# A nanobody against a plant K homology domain

The target comes from a flowering-plant protein containing a K homology domain, a fold commonly associated with RNA recognition. The site is a largely helical face running from Glu67 to Met81, flanked by Gln37 and Phe41, a strand around Val19, and a charged tail that includes Glu83 and Arg84.

Target sequence: MYRGSQPAIITSTTVEVVVPRSLVPIIHGEDGACLKQIRQFSDAKITITEPKPGSAETVIIISGTPEQTHAAQSLIQAFVMSERESA

Starting nanobody: EVQLVESGGGLVQAGGSLRLFCAASGFTDSDSPMAWLRQAPGKRREWVALIESNGKTLYADSVKDRFTISRDNAKNTVSLQMNSLKPEDTAIYFCARLYDLFDFLWGQGTQVTVSS

A model of the two together, with the target as the first chain:
Amino acid sequence: MYRGSQPAIITSTTVEVVVPRSLVPIIHGEDGACLKQIRQFSDAKITITEPKPGSAETVIIISGTPEQTHAAQSLIQAFVMSERESA
Amino acid sequence: EVQLVESGGGLVQAGGSLRLFCAASGFTDSDSPMAWLRQAPGKRREWVALIESNGKTLYADSVKDRFTISRDNAKNTVSLQMNSLKPEDTAIYFCARLYDLFDFLWGQGTQVTVSS
């Protein structure tokens, strides 16, 4: 059932960001609090993949519109720029 | 020469207000996200405020509703309005341009001191 206007073209993209494994706790945050904030701020779909055995790096997969993926990356950068606190 | 220069810091009494400015020179990428961070003596650096190229903003909980980040793309500047200042806000404040996860540009910082 259409309302007589053309559907908007929605562009979706996927960005893969390679990060050191040591940064995952910063990006995830205690009880996932930081990751939740990134998702809420960006409205992007975000997956932190499991690193391959022996790898010092992992991949963060970010999907959404270009605006959404940019917002997610910006907040991830802000968390990384903050000095870590070990629990 | 790519530079970020912070200004507007100073001494202010608790409850007061201060406005910080960040002037960018040597580049014209007005679409980069910008952020303010701060570091108090003996403490870890913490993220304070973020502004996207499209004007979308986010604040750390400790400053939410007291600080306002804004940008003027025509002047290539970013500012931070700080209201209801507390002694805990005492820190060196840094402006940062967010390029890429591991390639940041930030300035020398400006000192903000809030006396009780």

All structures and outcomes here are computed, and no binding has been measured. Each step tests one nanobody mutation on the template, the best design so far. Residues are numbered sequentially along each chain, without an antibody numbering scheme.

## Step 1: Glu52Leu

Glu52Leu, in CDR2, is predicted to stabilize the complex and enters the template. Glutamate lies against the target's Phe41 and Ala71 and hydrogen-bonds to its Ser74. Leucine gives up the bond but keeps both nonpolar contacts, probably sparing the cost of burying a charge.

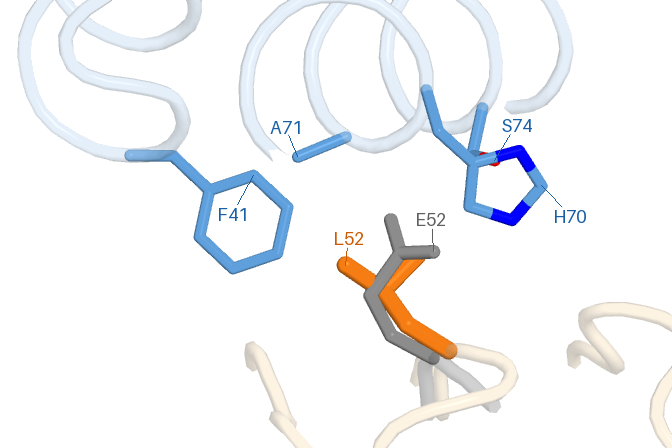
Glu52Leu beside target Phe41, His70, Ala71 and Ser74, with the old side chain gray, the new one orange and target residues blue. Each close-up shows one of several predicted models, with close polar atoms joined by dashes; a bond that most other predictions lack is treated as absent in the text.

## Step 2: Asp100Thr

Asp100Thr leaves predicted binding about the same and is not kept. This CDR3 position loses its backbone hydrogen bond to target Gln77, and threonine finds no steady partner, so that bond appears dispensable.

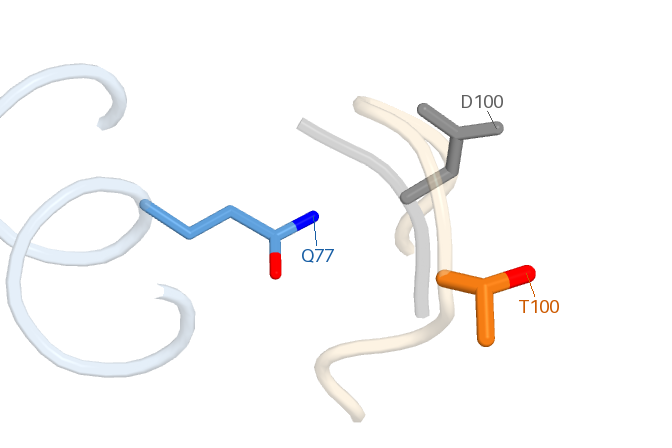
Asp100Thr with target Gln77.

## Step 3: Tyr99Phe

Tyr99Phe has little predicted effect, and tyrosine stays. Either ring at this CDR3 position only grazes target Gln77, suggesting that the hydroxyl contributes little.

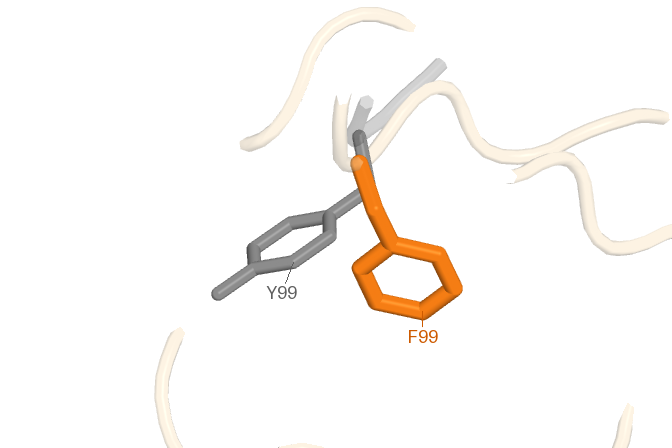
Tyr99Phe, with no target residue near enough to draw.

## Step 4: Lys56Ser

Lys56Ser gives a poorer predicted binder and is discarded. The CDR2 lysine rests against target Phe41 and hydrogen-bonds to its backbone. Serine, presumably too short, makes neither contact.

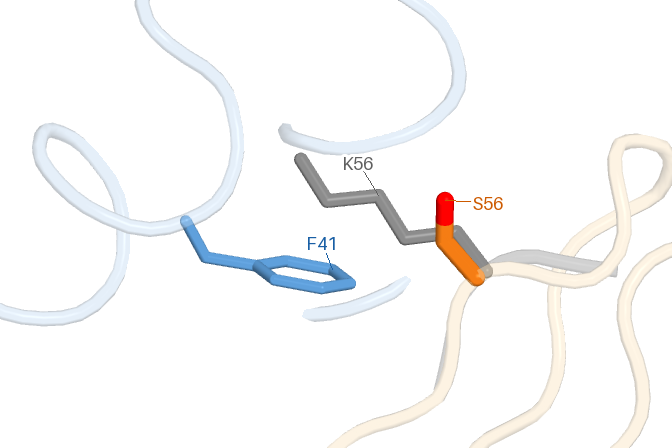
Lys56Ser with target Phe41.

## Step 5: Phe102Asn

Phe102Asn makes no clear difference to predicted binding and is set aside. The CDR3 ring covers the target's Val19, Pro20 and Leu23, whereas asparagine merely brushes its Val18. The contacts do not explain why this loss is tolerated.

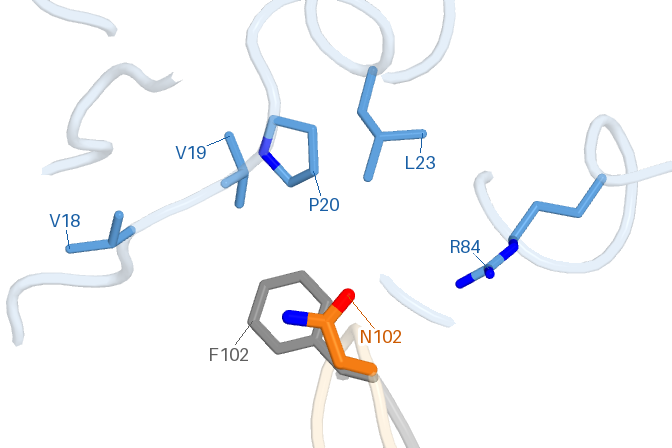
Phe102Asn near target Val18, Val19, Pro20, Leu23 and Arg84.

## Step 6: Lys56Arg

Lys56Arg is predicted to bind about as well as the template, which retains lysine. Arginine preserves both the packing and the backbone hydrogen bond at target Phe41, as befits another long, positively charged donor.

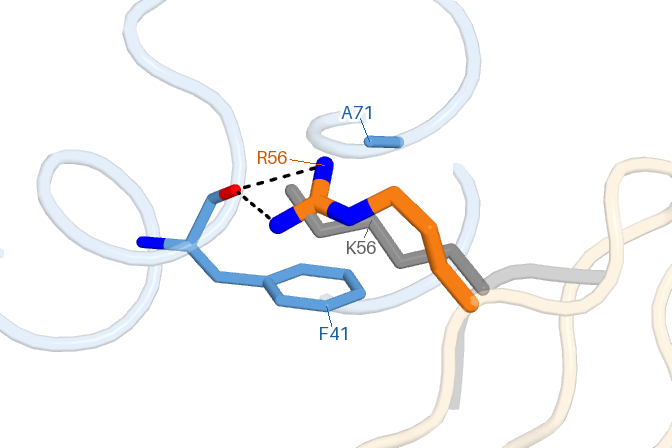
Lys56Arg with target Phe41 and Ala71.

## Step 7: Asn54Phe

Asn54Phe is predicted to destabilize the complex severely and is rejected. In the template, this CDR2 asparagine only skims target Glu67. Phenylalanine makes no steady contact, and the nanobody's Leu50 and Leu52 both lose target Phe41, suggesting that the bulky ring disturbs the loop's fit.

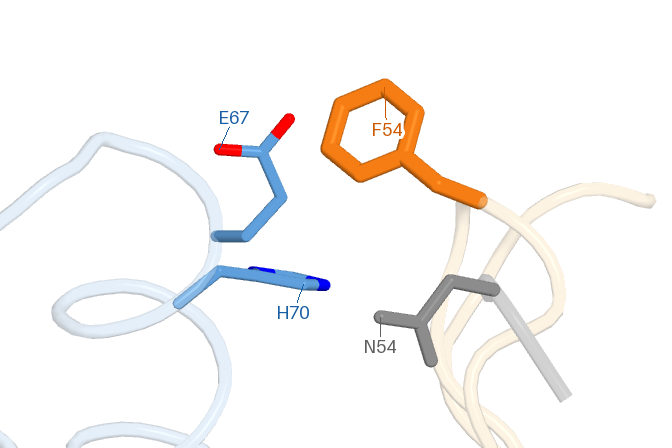
Asn54Phe near target Glu67 and His70.

## Step 8: Phe104Tyr

Phe104Tyr is neutral in the prediction and is not adopted. Phenylalanine, in CDR3, touches target Gln77 and Met81, while tyrosine keeps only Met81. The added hydroxyl gains no hydrogen bond to the target.

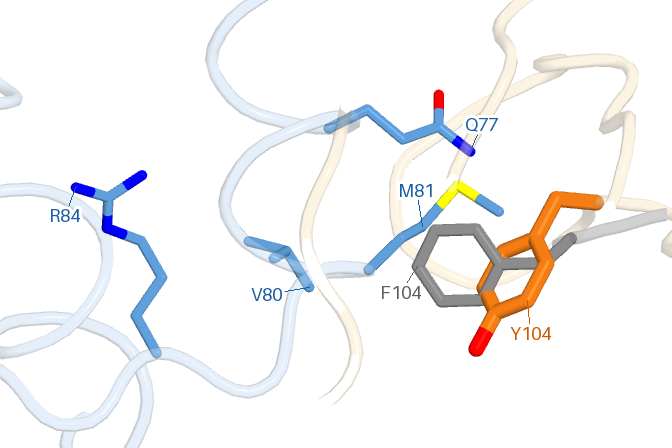
Phe104Tyr among target Gln77, Val80, Met81 and Arg84.

## Step 9: Lys56Gln

Lys56Gln is predicted to impair binding, so lysine remains. Glutamine still touches target Phe41 but misses its backbone. Together with serine and arginine, this suggests that packing is not enough without the hydrogen bond or the positive charge.

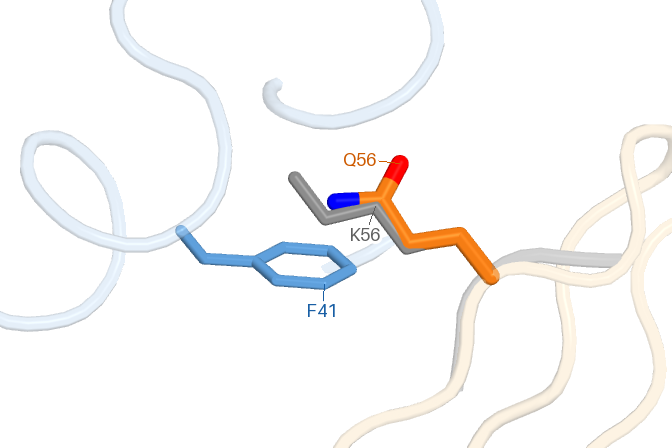
Lys56Gln with target Phe41.

## Step 10: Leu98His

Leu98His yields a much poorer predicted binder and is dropped. The CDR3 leucine lies against target Ser74 and Gln77. Histidine hydrogen-bonds to Gln77 but leaves Ser74, and the nanobody's Asp100 and Arg45 lose hydrogen bonds to the target. A rigid polar ring may fit this helix face badly despite its new bond.

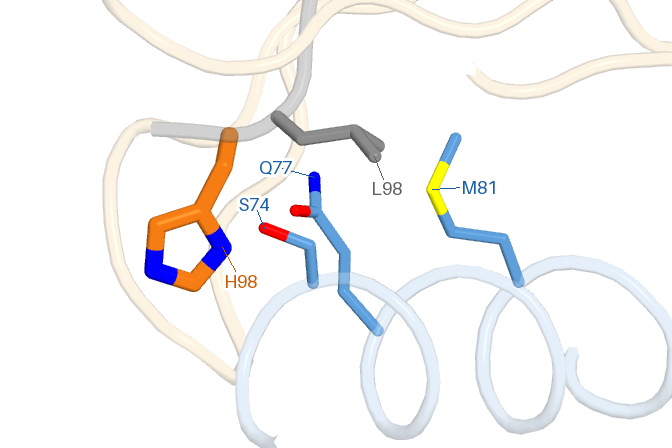
Leu98His with target Ser74, Gln77 and Met81.

## Step 11: Leu52Phe

Leu52Phe is predicted to impair binding sharply and is not kept. Leucine fits against target Phe41 and Ala71, but with phenylalanine no reliable binding arrangement emerges. There are no new contacts to interpret, although crowding is a plausible cause.

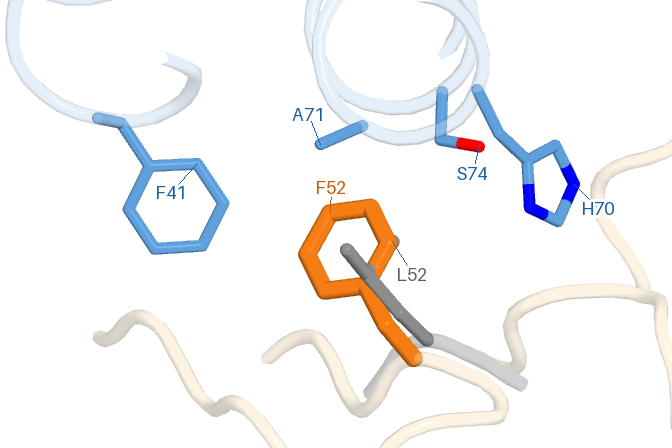
Leu52Phe near target Phe41, His70, Ala71 and Ser74.

## Step 12: Arg97Tyr

Arg97Tyr is predicted to destabilize the complex, and arginine stays. Arginine has only a marginal contact with target Gln77, and tyrosine has no steady one. The nanobody's Leu98 and Phe104 each lose a contact, so the effect may be indirect, through the shape of CDR3.

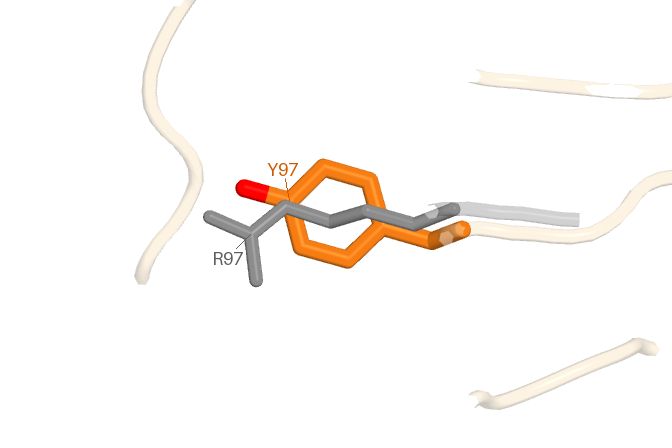
Arg97Tyr, with no target residue within drawing range.

## Step 13: Leu50Glu

Leu50Glu makes a far poorer predicted binder and is rejected. This CDR2 leucine meets the target's Phe41 and Leu75. Glutamate trades both for packing and a hydrogen bond at target Ser74, probably too little to repay placing a charge on a hydrophobic patch.

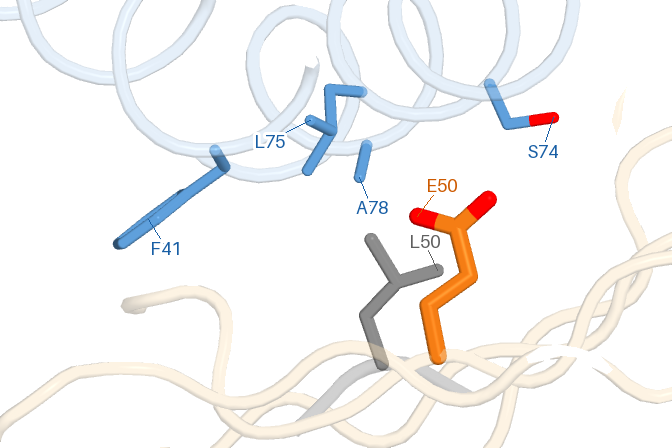
Leu50Glu with target Phe41, Ser74, Leu75 and Ala78.

## Step 14: Leu101Met

Leu101Met leaves predicted stability essentially unchanged, and the template keeps leucine. Both CDR3 side chains contact target Ile76 and Gln77. Methionine also reaches target Val17, without evident benefit.

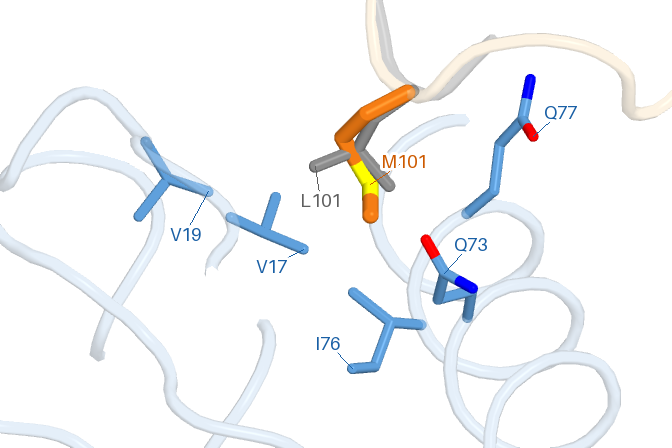
Leu101Met among target Val17, Val19, Gln73, Ile76 and Gln77.

## Step 15: Leu50Phe

Leu50Phe is predicted to destabilize the complex greatly and is discarded. The ring keeps target Leu75 and touches Ser74 but, like glutamate, loses Phe41. Hydrophobicity alone seems insufficient, and leucine's shape may be what lets it span the patch.

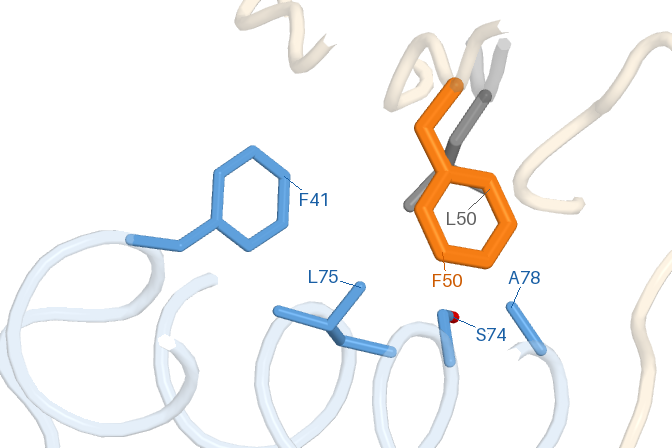
Leu50Phe with target Phe41, Ser74, Leu75 and Ala78.

## Step 16: Asp103Asn

Asp103Asn has no appreciable predicted effect and is left out. Both residues at this CDR3 position make only glancing contact with target Gln77, so the charge seems unimportant.

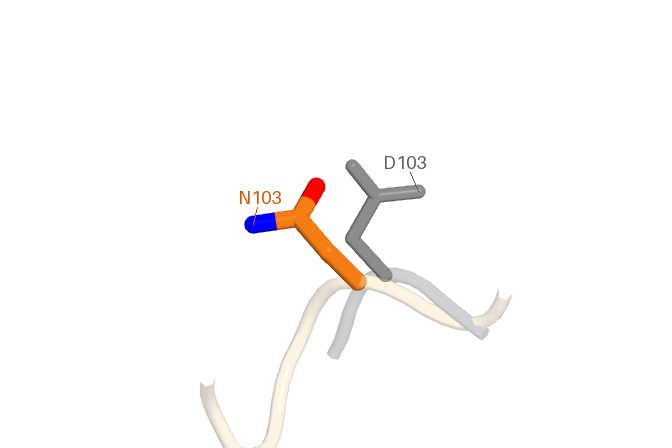
Asp103Asn, with no target residue close enough to show.

## Step 17: Phe104Glu

Phe104Glu is predicted to improve binding and joins the template. Glutamate retains the ring's contacts with target Gln77 and Met81, and adds a hydrogen bond to Gln77 and a salt bridge to Arg84. These polar partners probably reward the carboxylate, although contacts also shift elsewhere in CDR3.

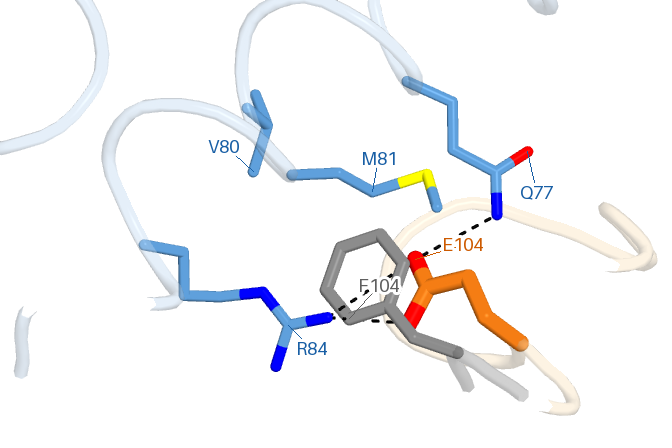
Phe104Glu among target Gln77, Val80, Met81 and Arg84.

## Step 18: Leu58Ala

Leu58Ala gives a better predicted binder and is carried forward. The CDR2 leucine touches target Gln37, Phe41 and Leu75, and alanine keeps only Phe41. However, the backbone of the nanobody's Tyr59 now hydrogen-bonds to Gln37, suggesting that the smaller side chain allows a closer approach.

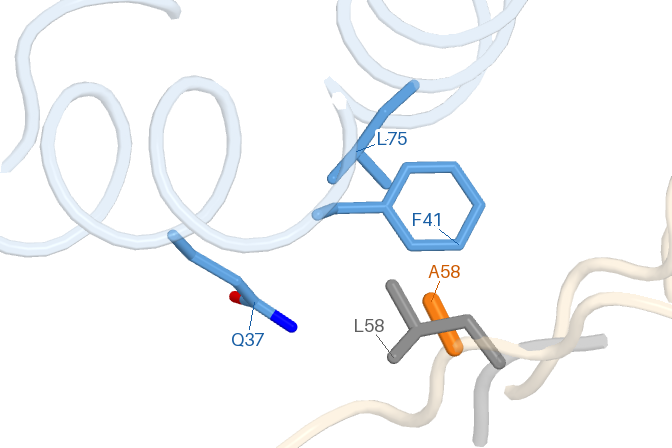
Leu58Ala with target Gln37, Phe41 and Leu75.

## Step 19: Glu104Leu

Glu104Leu is predicted to impair binding markedly, so glutamate stays. Leucine still contacts target Gln77 and Met81 but cannot hydrogen-bond to Gln77, and the nanobody's Phe102 loses target Leu23 and Val80. The salt bridge to target Arg84 is no longer a steady feature of this template, which makes the Gln77 bond the likelier source of glutamate's advantage.

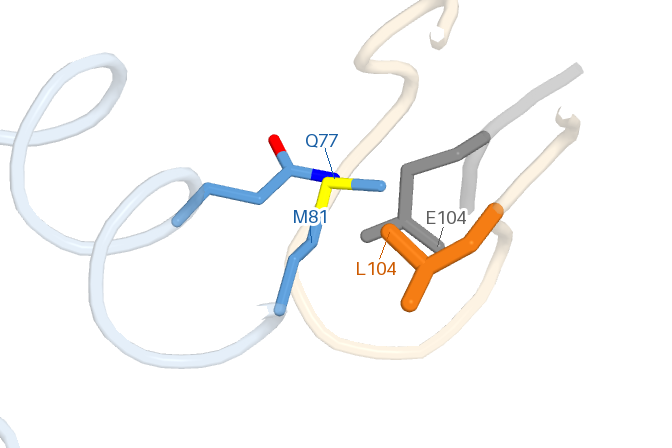
Glu104Leu with target Gln77 and Met81.

## The final design

The best design is Glu52Leu + Leu58Ala + Phe104Glu, a far better predicted binder than the starting nanobody, with a confidently modelled interface.

Final nanobody: EVQLVESGGGLVQAGGSLRLFCAASGFTDSDSPMAWLRQAPGKRREWVALILSNGKTAYADSVKDRFTISRDNAKNTVSLQMNSLKPEDTAIYFCARLYDLFDELWGQGTQVTVSS

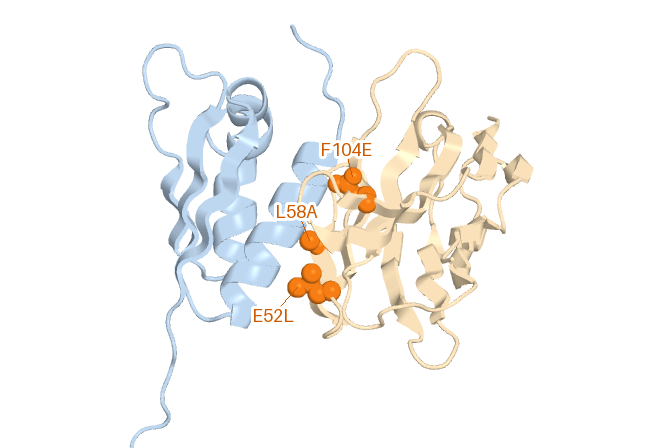
The final complex, with the target pale blue, the nanobody pale orange and the mutated side chains as orange spheres.

## What the target wants from a binder

Around the target's Phe41, Ala71 and Leu75, the predictions favor a closely fitted nonpolar surface: leucine at nanobody positions 50 and 52, and a small alanine at 58. Position 56 does best with lysine or arginine, which reach the backbone of Phe41. At the target's Gln77 and Met81, they favor leucine at 98 and a glutamate at 104 that both packs and hydrogen-bonds.

The nanobody's framework also carries part of the modelled interface, though it is not varied here. Its Leu37 and Trp106 contact target Met81, its Trp47 covers Leu75, Ala78 and Phe79, and its Arg44 and Arg45 engage the tail around Glu83. CDR3 positions 99 to 103 tolerate the substitutions tried.

The predictions argue against phenylalanine at nanobody positions 50, 52 and 54, glutamate at 50 and 52, shorter neutral residues at 56, tyrosine at 97, histidine at 98 and leucine at 104. Overall, they favor a new hydrogen bond where packing is preserved, and disfavor one gained at the expense of the nonpolar fit.